# A minibinder against 2-phospho-L-lactate transferase

The target, 2-phospho-L-lactate transferase from a Pseudomonadota bacterium: MKYPDTKIVALCGGIGGAKLALGLNNILDQKNLSIITNTGDDFLYLGFYICPDIDTVIYTLAGVNNPDTGWGREDETWKTLDVLKELGADTWFQLGDKDLALHLFRSKEKRKGELLTTITRKITNKFGLKTNVLPMSNHAVQTILETENGEISFQDYFVRQKCSQRSQIFFLNPKNQWQQMQLKKRYRIKN

The starting binder, 65 residues long: MKFLEILKEAAKVVEMDREGAIALPRAFIFGNGDDPDPEDVEELREILRPYLSDEEIDELFEELS

Modelled complex:
Amino acid sequence: MKYPDTKIVALCGGIGGAKLALGLNNILDQKNLSIITNTGDDFLYLGFYICPDIDTVIYTLAGVNNPDTGWGREDETWKTLDVLKELGADTWFQLGDKDLALHLFRSKEKRKGELLTTITRKITNKFGLKTNVLPMSNHAVQTILETENGEISFQDYFVRQKCSQRSQIFFLNPKNQWQQMQLKKRYRIKN
Amino acid sequence: MKFLEILKEAAKVVEMDREGAIALPRAFIFGNGDDPDPEDVEELREILRPYLSDEEIDELFEELS
Repeated sequence: MKYPDTKIVALCGGIGGAKLALGLNNILDQKNLSIITNTGDDFLYLGFYICPDIDTVIYTLAGVNNPDTGWGREDETWKTLDVLKELGADTWFQLGDKDLALHLFRSKEKRKGELLTTITRKITNKFGLKTNVLPMSNHAVQTILETENGEISFQDYFVRQKCSQRSQIFFLNPKNQWQQMQLKKRYRIKN
Repeated sequence: MKFLEILKEAAKVVEMDREGAIALPRAFIFGNGDDPDPEDVEELREILRPYLSDEEIDELFEELS
């Protein structure tokens, strides 16, 4: 581990961001790496909560992602998707059988009222990850940024500044996690 | 510590591909805290050249500015 005391917070989405996050996870103490995952592409599919960016990060960090595609599970089977096609379901989403188990777990926990942050922690624990994987919450979990003009939510910063459309990973280097984040002038909210 | 050096080391320990290469300057620009030095920008361009054409690199940096 080359940087045992370095703390990094990274915003991540997609397979490219997850691969760079894996690199960071290998050179840092995992407890010092926080990965804020995009939730802007989360959706409902056949009643299940699908979190494609969260799952890509988790599978990639755990070493169980599909090596050919960068998304989904390695050694996947597709029997559920095949039967869904026979039943006439809309099958635009490539639903693997192992992947389905994760969607079922998440959906059960969400219906019980659990926060996505707590659910994600349970999942990362089951995969043996100590890395802090944090959903970019719209309402249930928020990371608060201190700015010169007050506090803002990470979702307001990320979405309102259009950062989520331009980047798969961001690095914030606050000494106290999120309380001393440095923002470039063009990314500040001004009154 | 130089933030770009951390990103380069992270990229070394994984086999970076085109998608990873595209993510690297986004991470540096948003995570650095200050406007990047011209030397760091040029180093990023060198890292990207195996994966992107000069036109693609220029477009990427225009999007980030």

At the outset, the binder's first helix lies against target G23, L24 and I27 and reaches K2, Y3 and I8 near the target's N terminus. Binder E9 and D17 form salt bridges with target K2 and K19, respectively, while the second helix meets target I15, R166 and I169 through F171. All structures and outcomes here are a model's predictions, unverified by experiment.

## The two helices and the target around K19

For the L7A, E15K, I29L variant, the predicted strength of binding shrinks relative to the starting design, which remains the incumbent. Binder L7 rests on target F171, E15 makes a backbone hydrogen bond with target K19, and I29 grazes target R186. The variant cannot be placed reliably, so there are no new contacts to tell us which mutation hurts.

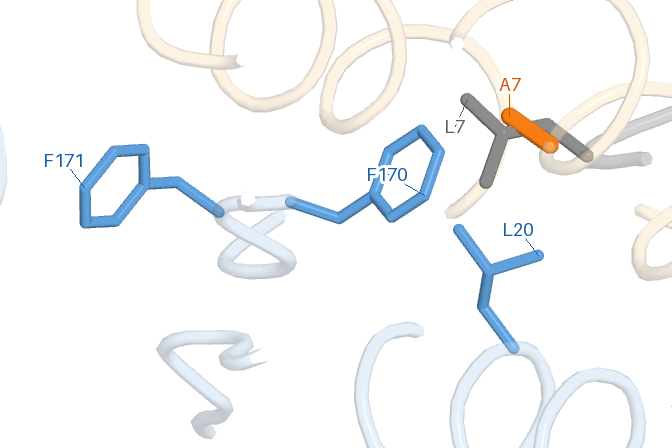
L7A near target L20, F170 and F171, with the old side chain gray, the new one orange and target residues blue. In every panel, a dashed line is a polar contact in that particular model; the text counts only contacts that most of the models share.

With G20V, A23S and P25I, the modelled affinity rises sharply, and this variant becomes the incumbent. Binder G20 and A23 only brush the target. In the shifted pose, V20 packs against target K19, while S23 contacts target G16 and L20 and hydrogen-bonds to the backbone of G16 and G17. Position 25 has no lasting contact either way. Valine plausibly suits the lysine's aliphatic stem, and a small hydroxyl the exposed glycine backbone, but the credit belongs to the three together.

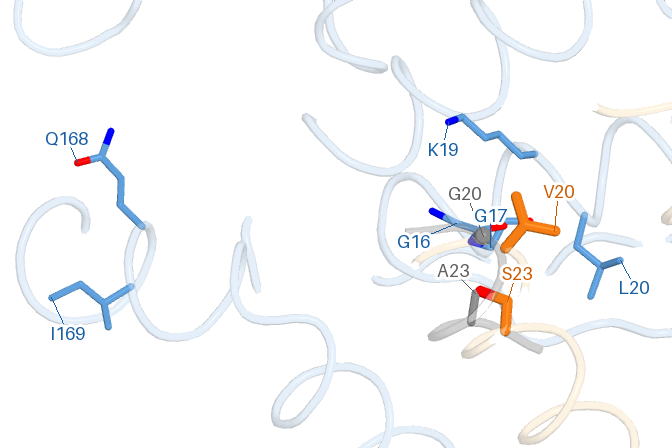
G20V and A23S with target G16, G17, K19 and L20.

The I29H variant shows essentially unchanged binding in the model and is set aside. Neither side chain holds a contact with the target, which probably explains the tolerance, although binder S23 stops packing against target G16.

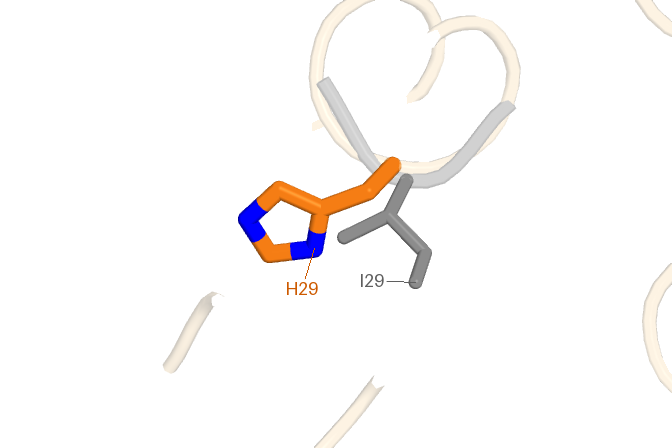
I29H, with the old binder laid onto the new pose and no target residue near enough to draw.

## Helix 1, the following loop and the periphery

Predicted engagement of the target by the L7W, V14D, L24F variant wanes severely, so the incumbent stands. Where binder L7 skims target L20, tryptophan spreads over target L20, L24, F170 and L172. But the pose moves, D14 gives up valine's contact with target L22, binder F24 retains little of leucine's packing on target L20, and binder V13 leaves target G23. Added bulk may displace the helices, or a charge may be unwelcome beside L22.

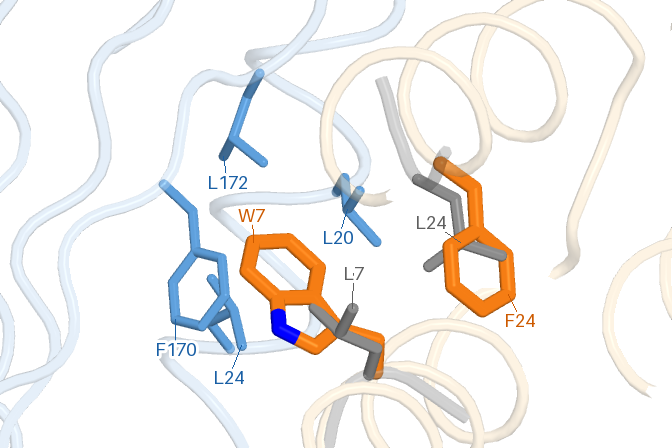
Binder L7W and L24F among target L20, L24, F170 and L172.

For the V14L, E63L variant, the computed strength of binding shrinks greatly, and both mutations are dropped. Binder L14 reaches target K19, L20 and G23 as well as valine's partner L22, and binder I6 picks up target I8. Position 63 loses only a faint contact with target K175. The contacts do not explain so large a loss.

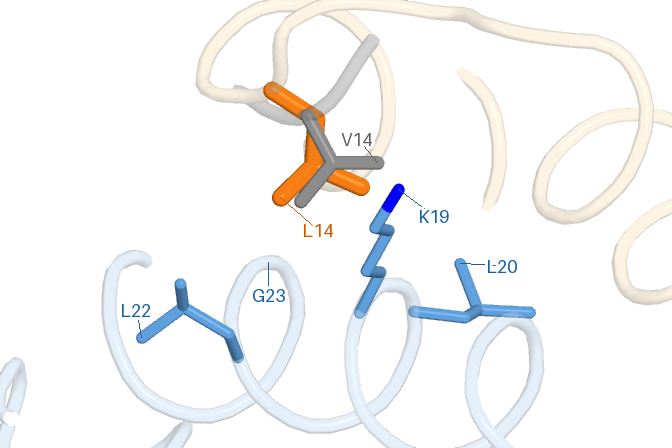
V14L beside target K19, L20, L22 and G23.

With M1V, R26D and E63Q, the expected affinity stays about where it was, and the incumbent is retained. Binder V1 lies on target Y3 just as methionine does. Binder R26 has only glancing contacts with target P174 and K175, and E63 with K175. Their replacements lose these, suggesting that this edge contributes little.

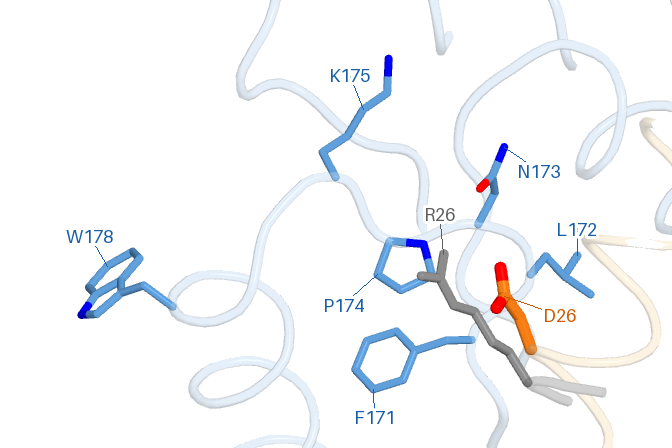
R26D near target F171 through K175 and W178.

The E5D variant shows much the same predicted binding and is not kept. Either acid just grazes target Y3, so shortening it presumably costs little, even though the pose moves and binder S23 loses its packing on target G16.

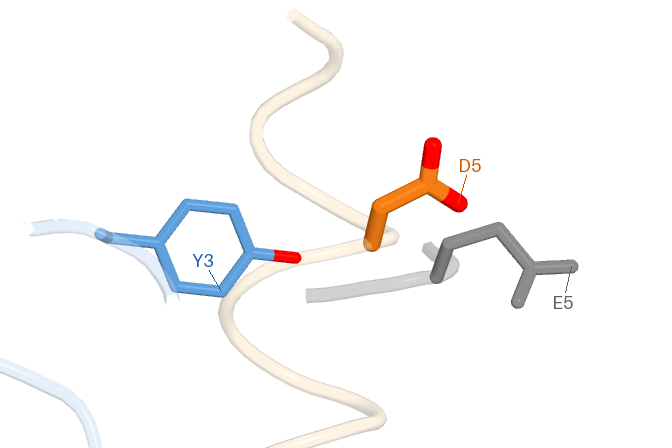
E5D beside target Y3.

Modelled engagement by the I6L, L7D, A10L variant wanes drastically, leaving the incumbent in place. There, binder I6 sits on target Y3, L7 skims target L20, and binder A10 fits against target G23 and L24. The variant finds no dependable pose. Leucine may be too large for the alanine's space, and aspartate brings charge toward a hydrophobic surface, but neither effect is isolated.

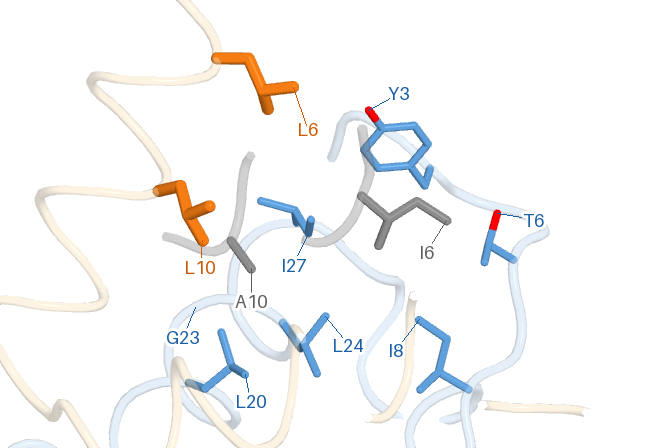
Binder I6L and A10L laid onto the earlier pose, with target Y3, I8, G23 and L24.

For the F3T variant, the predicted strength of binding grows, making it the incumbent. Neither residue keeps a steady hold on the target, but binder I6 gains packing against target I8. The benefit may be indirect, with the smaller side chain letting this end of the helix settle.

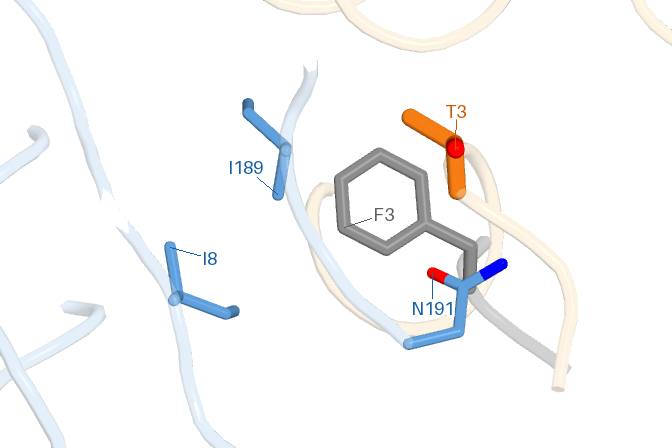
F3T with target I8, I189 and N191.

With I6L, A10K and V20A, the computed affinity falls steeply, and the variant is discarded. All three positions pack in the incumbent: I6 on target I8, binder A10 on target G23 and L24, and V20 on target K19. No reliable pose survives. Crowding at position 10 would fit both leucine and lysine, but both variants also carry I6L, which could itself be responsible.

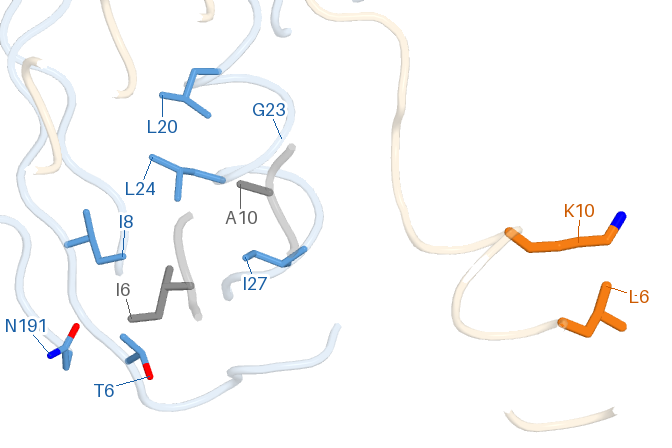
Binder I6L and A10K laid onto the earlier pose, with target I8, G23, L24 and I27.

## Helix 2 and the target from A10 to L20

The A27N variant shows improved binding in the model and takes over as incumbent. Alanine scarcely reaches target L20, whereas asparagine packs on target A10 and L20 and hydrogen-bonds to the backbone of target L11, in a strand. As the pose adjusts, binder L7 settles on target L20. The new anchor apparently outweighs what is lost: binder V14 packing on target L22, binder E19 on target I15, and the bond from binder S23 to target G16.

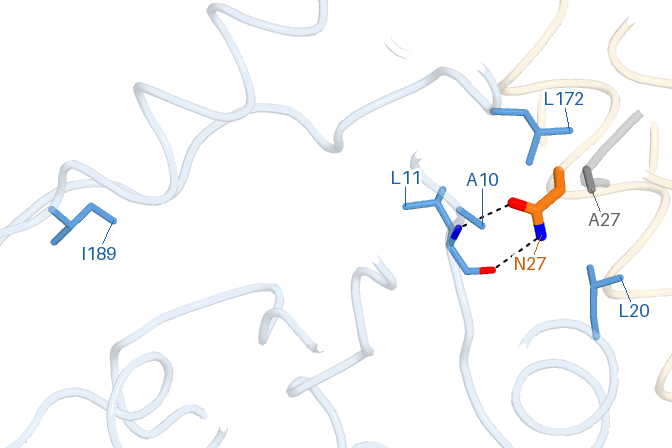
A27N with target A10, L11 and L20.

Expected engagement by the E9D, N27F variant wanes, so the incumbent holds. Binder D9 preserves glutamate's packing and its salt bridge to target K2, adding a hydrogen bond to target Y3. F27 covers target A10, L20, L24 and Q168, but its ring cannot hydrogen-bond to L11. In the altered pose, binder V14 and S23 gain contacts, while L7 leaves target L20 and F30 leaves target L11. The missing amide is a plausible cause, though E9D cannot be excluded.

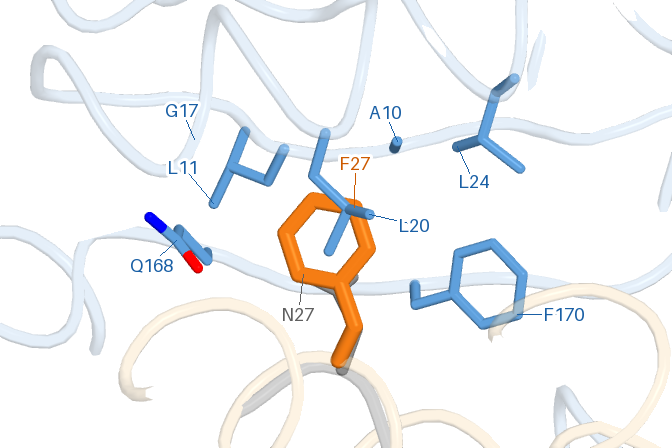
N27F with target A10, L11, L20, L24 and Q168, the old binder laid onto the new pose.

For the E19G, I29H variant, the modelled strength of binding grows, and both mutations enter the incumbent. Binder E19 brushes target I15 and G16, glycine brushes only G16, and position 29 still has no stable contact. I29H alone was neutral in an earlier background, which points tentatively to E19G. The pose shifts, but these contacts offer no clear reason for the gain.

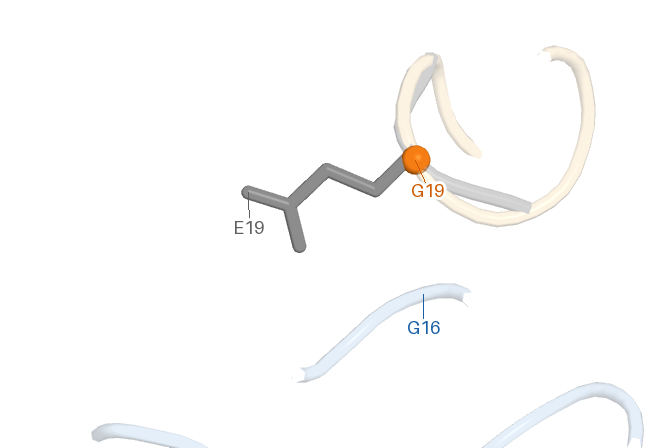
E19G beside target G16, the old binder laid onto the new pose.

With N27I, the predicted affinity falls a long way, and asparagine stays. Isoleucine retains target L20 but loses target A10 and L11, including the backbone hydrogen bond. The pose moves, taking binder S23 off target L20 and binder F30 off target V9. This single mutation suggests that the amide helps position the whole helix.

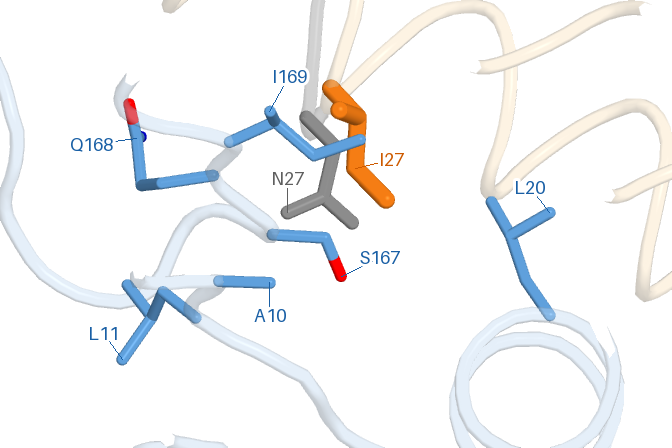
N27I with target A10, L11 and L20.

The N27L variant shows greatly reduced binding in the model, and the incumbent is unchanged. Leucine likewise keeps only target L20, and binder F30 again leaves target V9 as the pose shifts, although binder S23 gains a backbone bond to target G17. Leucine is close to asparagine in shape, so the likeliest deficit is hydrogen bonding, which the isoleucine and phenylalanine side chains also lack.

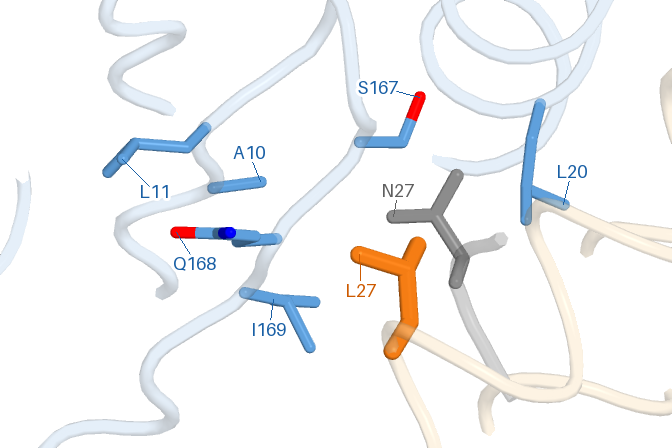
N27L with target A10, L11 and L20.

## The interface as a whole

The best design carries F3T, E19G, G20V, A23S, P25I, A27N and I29H. Its interface is confidently modelled, and it is predicted to bind far better than the start.

Its sequence: MKTLEILKEAAKVVEMDRGVAISLIRNFHFGNGDDPDPEDVEELREILRPYLSDEEIDELFEELS

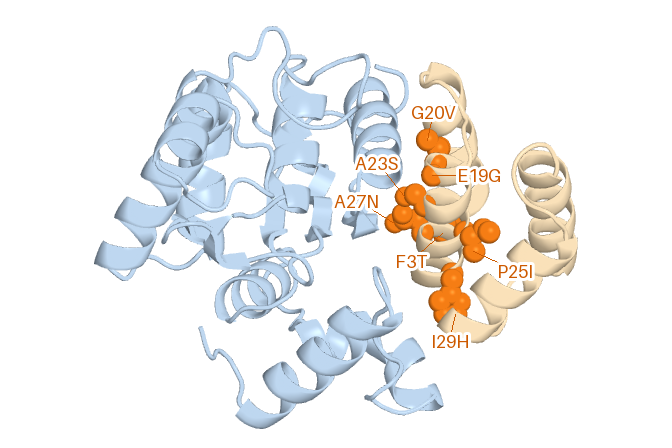
The final complex, with the target pale blue, the binder pale orange and side chains that differ from the start as orange spheres.

The predictions favor a binder that surrounds target L20 with modest side chains, here binder L7, S23 and L24, and anchors itself to the neighboring strand. The clearest preference is asparagine at binder position 27, bonded to the backbone of target L11, with aromatic F30 alongside on target V9, L11 and Y157. Along helix 1, binder M1 and I6 cover target Y3, and compact A10 and V13 lie against target G23. Acidic binder E9 and D17 pair with target K2 and K19, and binder V20 packs on K19. Most of these roles are read from contacts rather than isolated mutations.

The predictions also prefer threonine to phenylalanine at binder position 3, and they disfavor hydrophobic replacements for N27. Less certainly, because the mutations came in combination, they argue against enlarging binder A10 or replacing L7 or V14, even with residues that touch more of the target.